Substitutions in a nanobody designed against a bacterial DUF4180 domain-containing protein

Target sequence: MDRFDEIAGETVLFAAADGSPIAGPTDVADLIGEAFSREARTIVLPVARLDPRFLVLSSRIAGEVIQKFTNYGFRVVILGDVSTAAAGSEPLQAFIRESNRGEGLWFLDDEAGLRARLER

Starting nanobody, numbered sequentially along the chain: QVQLVESGGGLVQAGGSLRLSCAASGFTGPILRMAWYRQAPGKEREWVAAIVVEFDKTRYADSVKGRFTISRDNAKNTVYLQMNSLKPEDTAVYYCNVKEALGGSRYASYWGQGTQVTVSA

The predicted pose of the binder on its target:
Amino acid sequence: MDRFDEIAGETVLFAAADGSPIAGPTDVADLIGEAFSREARTIVLPVARLDPRFLVLSSRIAGEVIQKFTNYGFRVVILGDVSTAAAGSEPLQAFIRESNRGEGLWFLDDEAGLRARLER
Amino acid sequence: QVQLVESGGGLVQAGGSLRLSCAASGFTGPILRMAWYRQAPGKEREWVAAIVVEFDKTRYADSVKGRFTISRDNAKNTVYLQMNSLKPEDTAVYYCNVKEALGGSRYASYWGQGTQVTVSA
Repeated sequence: MDRFDEIAGETVLFAAADGSPIAGPTDVADLIGEAFSREARTIVLPVARLDPRFLVLSSRIAGEVIQKFTNYGFRVVILGDVSTAAAGSEPLQAFIRESNRGEGLWFLDDEAGLRARLER
Repeated sequence: QVQLVESGGGLVQAGGSLRLSCAASGFTGPILRMAWYRQAPGKEREWVAAIVVEFDKTRYADSVKGRFTISRDNAKNTVYLQMNSLKPEDTAVYYCNVKEALGGSRYASYWGQGTQVTVSA
């Protein structure tokens, strides 16, 4: 079940870990609707919710999905362990590193890390 | 310049119906979201319903689900709230809210002046 939480004065939408895999921009319409309806600023996607090819950069799935959220002004957080995928892909390592320097897309291990990052 | 004008409020008996309209004009960018909020005396403003324009997806607060319907008319840039089976606790000033895309992952949020809905027992 998707849930909302208040962290550092903003509303955050946590997508459920169980559910249909996110494999393209059409798969996030309901999440965008939920986030806009409750004025969330940040949407958290657990790694378990992602299609297996999401972190394969040549699939373009991550780029298209993230662009959809960004067009609506949301910050996206990929939450969970991506170390296995990253170890096998230098482009993904670079992408994670560059994304984490910005404010639009973060790769974080757990909710405690997200809370700490939002509270800075 | 952007303008949002709500109409359709009034006094109605419990169990009755009203239809609110919000006419939107003056936008230069795409409209992303149209929504209704309400504020009862002594309470904070609360979200009631929203429509996300690109997907034509509607969402409702639990307190109104099944009784209220949000819709829009693209040709007129107008959003509606059909309110059925009204209860005294629905009494509030109802506000229209619109989010316009500004580019660069930014948006502007606009509010109307509100329209009073009063539901008598």

All structures and changes in binding described here are computational predictions rather than experimental observations.

Step 1. R33K exchanges one positively charged side chain for another in the nanobody's CDR1. The starting design has no reliably predicted position on the target, so no contacts can be assigned to R33. The variant is expected to be a weaker binder. Its placement is also uncertain, leaving no structural basis for explaining the difference, and the starting design remains the incumbent.

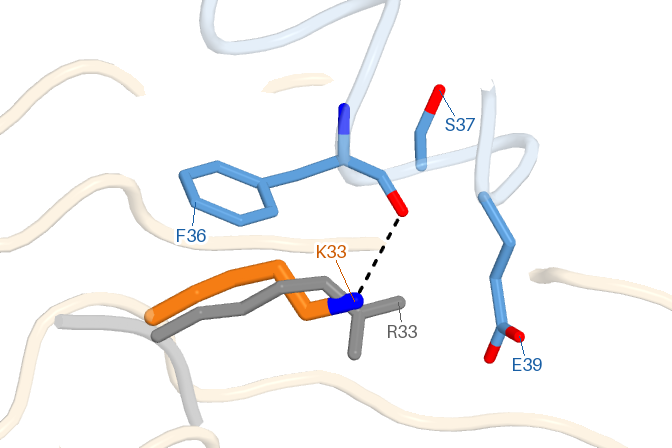
R33K near target F36, S37 and E39, with the old side chain in gray, the new one in orange and target residues in blue. The close-ups each come from a single predicted structure, whose polar contacts are dashed; the discussion ignores those that don't recur across predictions.

Step 2. V52L lengthens a hydrophobic side chain in CDR2 by one carbon. The contacts of V52 are unknown, because the incumbent has no dependable binding mode. With this substitution the nanobody is expected to be a stronger binder, and it becomes the incumbent. A defined complex now emerges, in which L52 rests against target A29, I32, F36 and Y72, all helical residues. They form a largely nonpolar patch, and leucine probably reaches far enough to fill it where valine falls short.

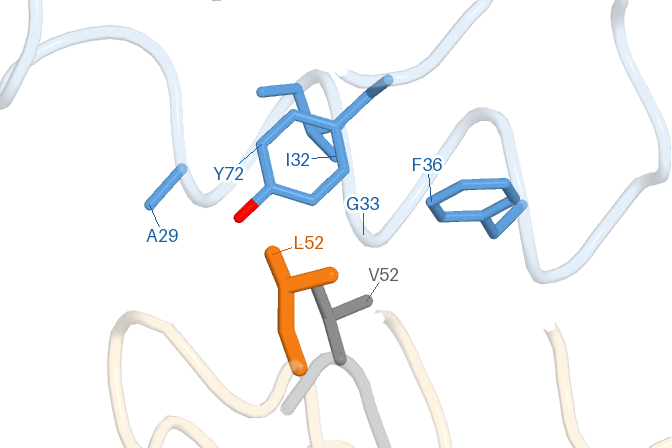
V52L with target A29, I32, G33, F36 and Y72.

Step 3. R33K is tested again, now alongside L52, in a complex where R33 lies against target F36. A much weaker binder is expected, and the substitution is discarded. The nanobody can no longer be placed with confidence. Since the charge is unchanged, shape may matter: the flat guanidinium group of arginine can lie against an aromatic ring in a way that the end of lysine cannot.

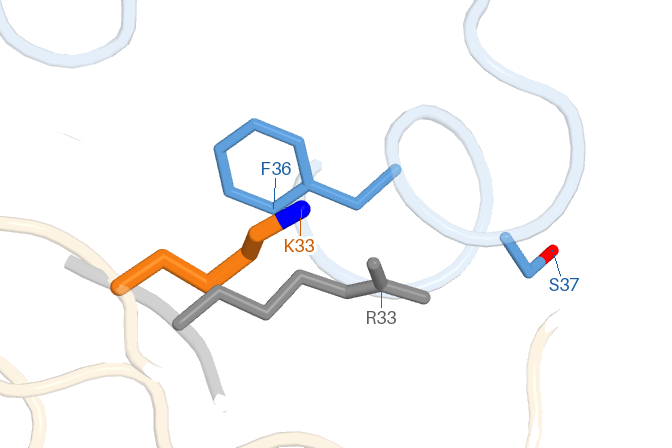
R33K with target F36 and S37.

Step 4. R33S in CDR1 and R59P in CDR2 replace two arginines together. In the incumbent, R33 touches target F36, while R59 lies along target G33 and E34. The double variant is expected to be a far weaker binder and is not kept. It has no well-defined binding mode. Serine may be too short to cover F36, and proline, which lacks a backbone NH, may distort the strand around position 59, but the two effects cannot be separated.

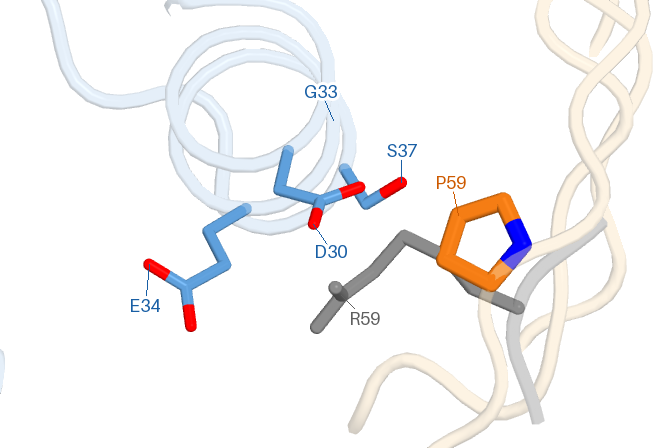
R59P with target D30, G33, E34 and S37.

Step 5. G103P and S105N both alter CDR3. G103 has no persistent contact with the target, whereas S105 touches target T70 and hydrogen bonds to its backbone. The pair gives what is expected to be a stronger binder, and both substitutions enter the incumbent. P103 stays clear of the target, N105 touches T70 without the hydrogen bond, and the nanobody's E54 loses its packing against target Y72. These contacts do not explain the gain. Proline may stiffen the loop in a suitable shape, although this step cannot assign the effect to either substitution.

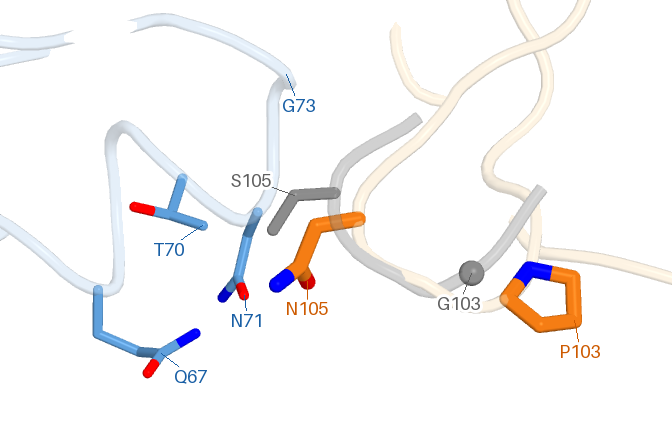
G103P and S105N with target Q67, T70, N71 and G73.

Step 6. R33E reverses the charge of the CDR1 residue that lies against target F36. The result is expected to be a much stronger binder and takes over as the incumbent. E33 still touches F36, and the neighboring L32 now does too. The nanobody's framework residue Y37 gains hydrogen bonds to the backbone of target F36 and S37, while R59 loses contact with target E34. Glutamate forms no salt bridge with the target, so its benefit is probably indirect. Replacing the bulky arginine may let the surrounding residues settle more closely around F36.

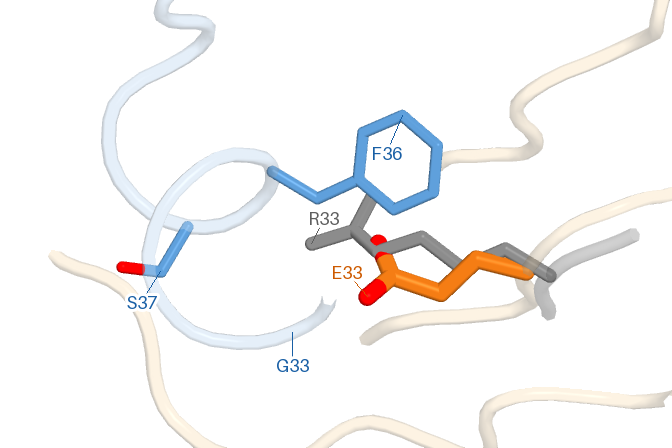
R33E with target G33, F36 and S37.

Step 7. N105S restores the original serine in CDR3, where N105 touches target T70. The variant is expected to bind about as well as the incumbent, which therefore keeps N105. S105 also touches T70. Elsewhere, the nanobody's Y37 gains packing against target S37, and its E54 loses packing against target K68. Either small polar residue appears adequate here, which suggests that the gain in step 5 owes more to P103 than to N105.

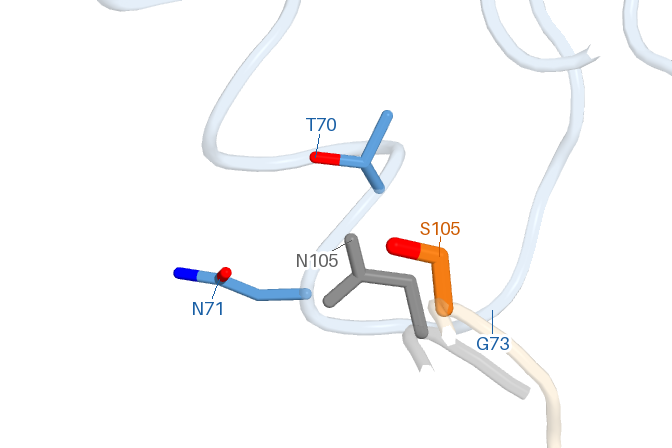
N105S with target T70, N71 and G73.

Step 8. E33L in CDR1 is combined with Y107D in CDR3. E33 touches target F36. Y107 packs against target F36, R41, G73 and F74, hydrogen bonds to the backbone of target E39 and A40, and uses its own backbone to hydrogen bond to R41. This design is expected to be a far weaker binder, so neither substitution is retained. L33 still meets F36, but D107 only grazes G73. The contacts that the nanobody's L32 and Y37 gained in step 6 disappear, and new ones from its F55 to target I32 and its K99 to target Y72 do not compensate. Aspartate is too short to fill the space of a tyrosine ring and would bring a negative charge toward E39. Y107D is thus a plausible cause, but E33L may also contribute.

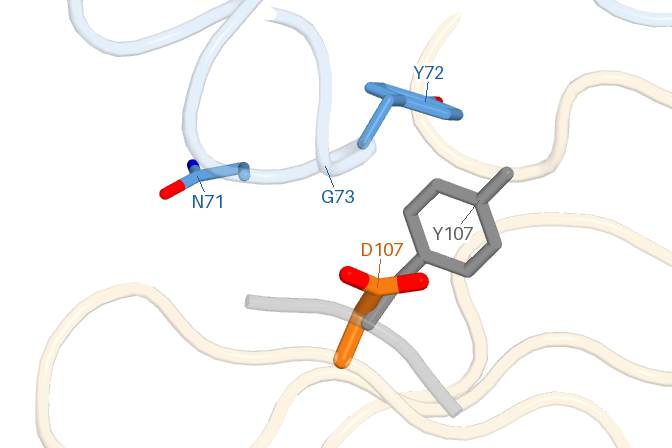
Y107D with target N71, Y72 and G73, showing the old binder superimposed on the new pose.

Step 9. F55I puts a branched aliphatic side chain in place of a CDR2 ring that contacts target A29 and Y72. Neither a stronger nor a weaker binder is expected, and the incumbent stands. I55 makes only marginal contact with target A29, K68 and Y72. The adjacent E54 loses its salt bridge with K68 and its packing against both K68 and Y72. That so much can be given up suggests that this part of the interface contributes little.

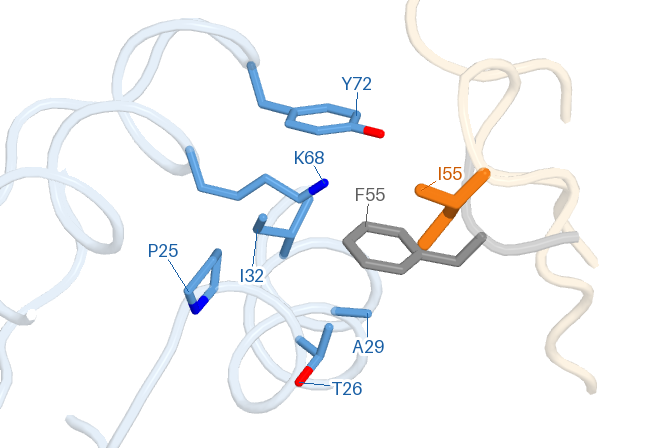
F55I with target P25, T26, A29, I32, K68 and Y72.

Step 10. F55L places leucine at the same position, again replacing the ring that touches target A29 and Y72. This variant is expected to be a binder of similar strength, and F55 stays. L55 preserves both contacts and adds a hydrogen bond from its backbone to Y72. The nanobody's E54 again loses its packing and salt bridge with target K68, this time along with its hydrogen bond to Y72. Position 55 seems to accept several hydrophobic shapes, and the E54 salt bridge appears dispensable.

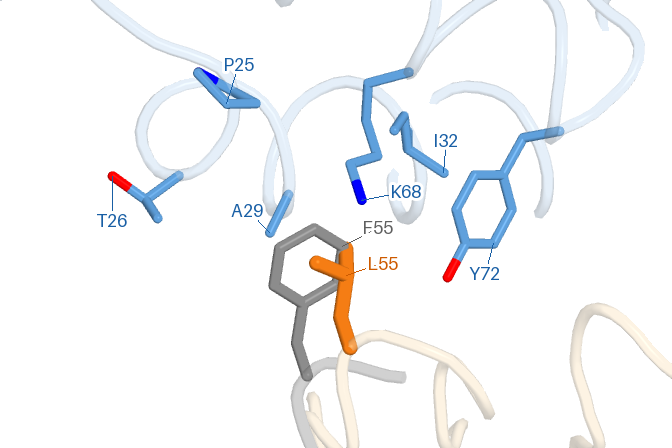
F55L with target P25, T26, A29, I32, K68 and Y72.

Step 11. K99W introduces a large aromatic residue near the start of CDR3. The lysine it replaces packs against target F36 and E39 and forms a salt bridge with E39. The expectation is a much weaker binder, and the incumbent is unchanged. No reliable complex is obtained. Lysine probably suits this site because its slender hydrocarbon chain can run past F36 while its charged tip reaches E39. Tryptophan removes that charge and may also be too bulky for the space.

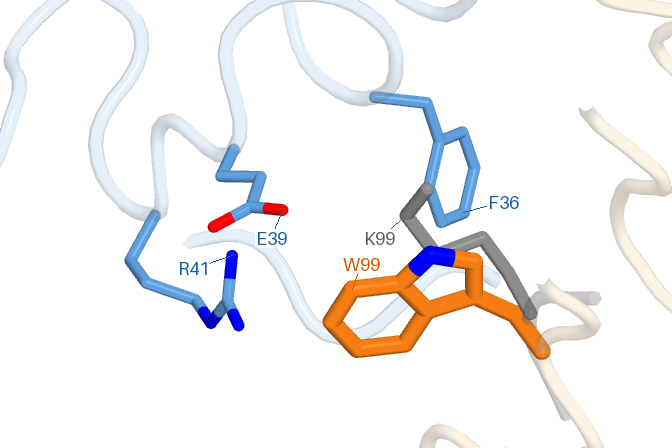
K99W with target F36, E39 and R41.

Step 12. A108G removes a methyl group from a CDR3 residue that has no consistent contact with the target. The glycine variant is expected to be a stronger binder and replaces the incumbent. G108 makes no lasting contact either, and the only difference at the interface is that the nanobody's E54 no longer packs against target K68. The contacts therefore offer no explanation. One possibility is that the more permissive backbone of glycine helps the adjacent Y107 sit comfortably in its site.

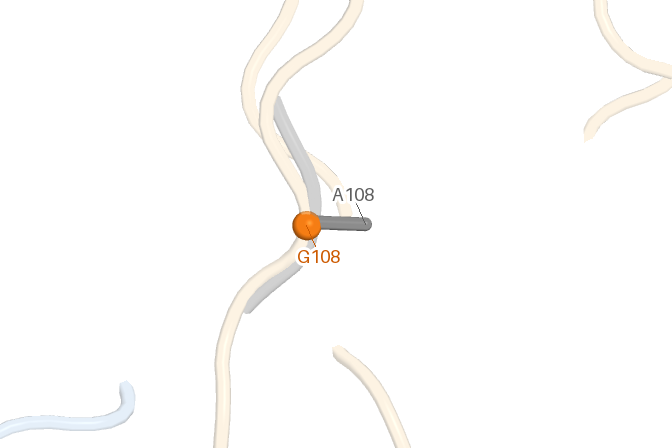
A108G, with no target residue close enough to be drawn.

Step 13. K57T shortens and neutralizes a CDR2 side chain that forms a salt bridge with target D30. The design is expected to be an essentially equivalent binder, and K57 is retained. T57 has no regular contact with the target, so the salt bridge is lost at no evident cost. This ion pair may be exposed to water, which would offset most of its benefit.

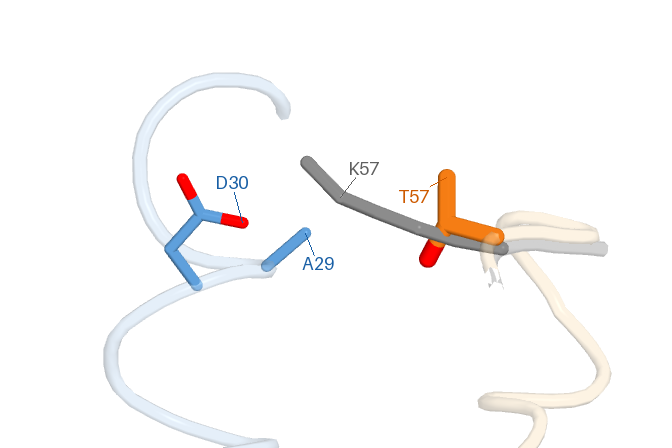
K57T with target A29 and D30.

Step 14. L52S places a small polar residue in CDR2, where L52 packs against target A29, I32 and F36. The substitution is expected to make the nanobody a weaker binder and is rejected. S52 does not maintain contact with the target. The nanobody's F55 also loses its packing against target Y72, and its Y107 loses the hydrogen bond to the backbone of target E39. Leucine now compares favorably with both valine and serine, consistent with a patch that needs a nonpolar side chain of sufficient reach.

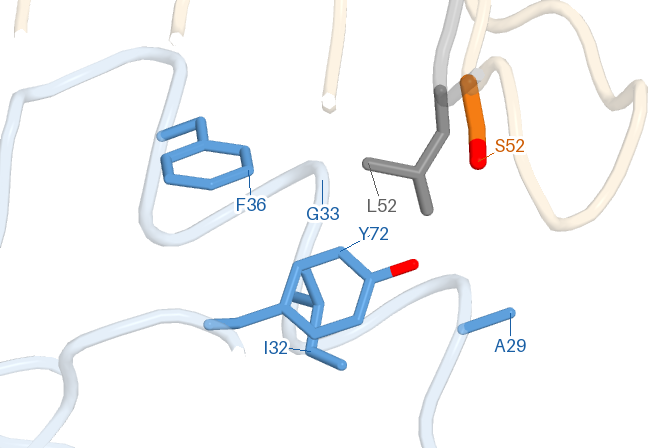
L52S with target A29, I32, G33, F36 and Y72.

Step 15. N105S is revisited with G108 present, and N105 again starts in contact with target T70. The variant is expected to be about as strong a binder as the incumbent, so N105 remains. S105 only brushes target T70 and G73. As in step 7, the choice between these two residues seems to matter little.

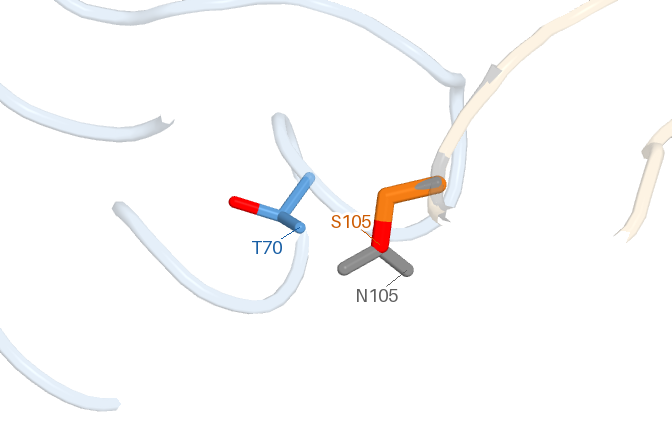
N105S with target T70.

The best design overall is the incumbent from step 12, which carries R33E, V52L, G103P, S105N and A108G. It is expected to be a much stronger binder than the starting nanobody, and its interface is predicted with confidence.

Final sequence: QVQLVESGGGLVQAGGSLRLSCAASGFTGPILEMAWYRQAPGKEREWVAAILVEFDKTRYADSVKGRFTISRDNAKNTVYLQMNSLKPEDTAVYYCNVKEALPGNRYGSYWGQGTQVTVSA

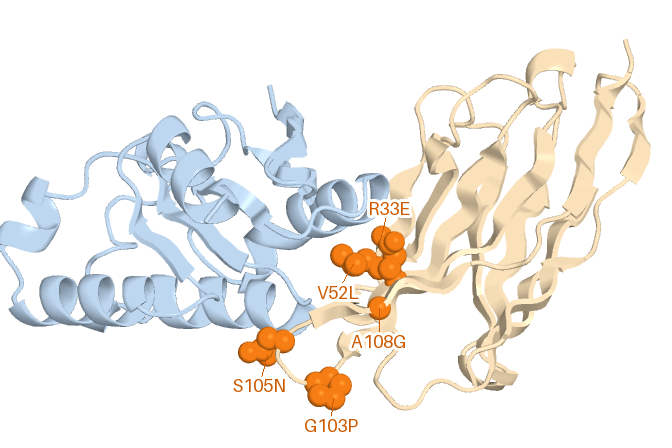
The whole final complex, with the target in pale blue, the binder in pale orange and the side chains that differ from the start as orange spheres.

Against this target, the predictions favor a binder that surrounds target F36 and engages the adjoining loop from E39 to R41. Nanobody position 52 calls for a hydrophobic residue with the reach of leucine to cover target A29, I32 and F36. At position 33, glutamate is favored over arginine, and it is accompanied by L32 packing against F36 and by the nanobody's Y37 hydrogen bonding to the target backbone. Position 99 suits a slender, positive side chain that can pair with target E39. Tyrosine at 107 combines ring packing with hydrogen bonds to the target loop, although its importance is inferred from a double substitution.

Away from direct contact, the predictions favor glycine at nanobody position 108 and probably proline at 103, perhaps through their effects on the shape of CDR3. Positions 55, 57 and 105 tolerate the alternatives tested, and the salt bridges to target D30 and K68 appear to add little. The substitutions to avoid are lysine at 33, serine or a return to valine at 52, and tryptophan at 99, along with the pairs R33S with R59P and E33L with Y107D.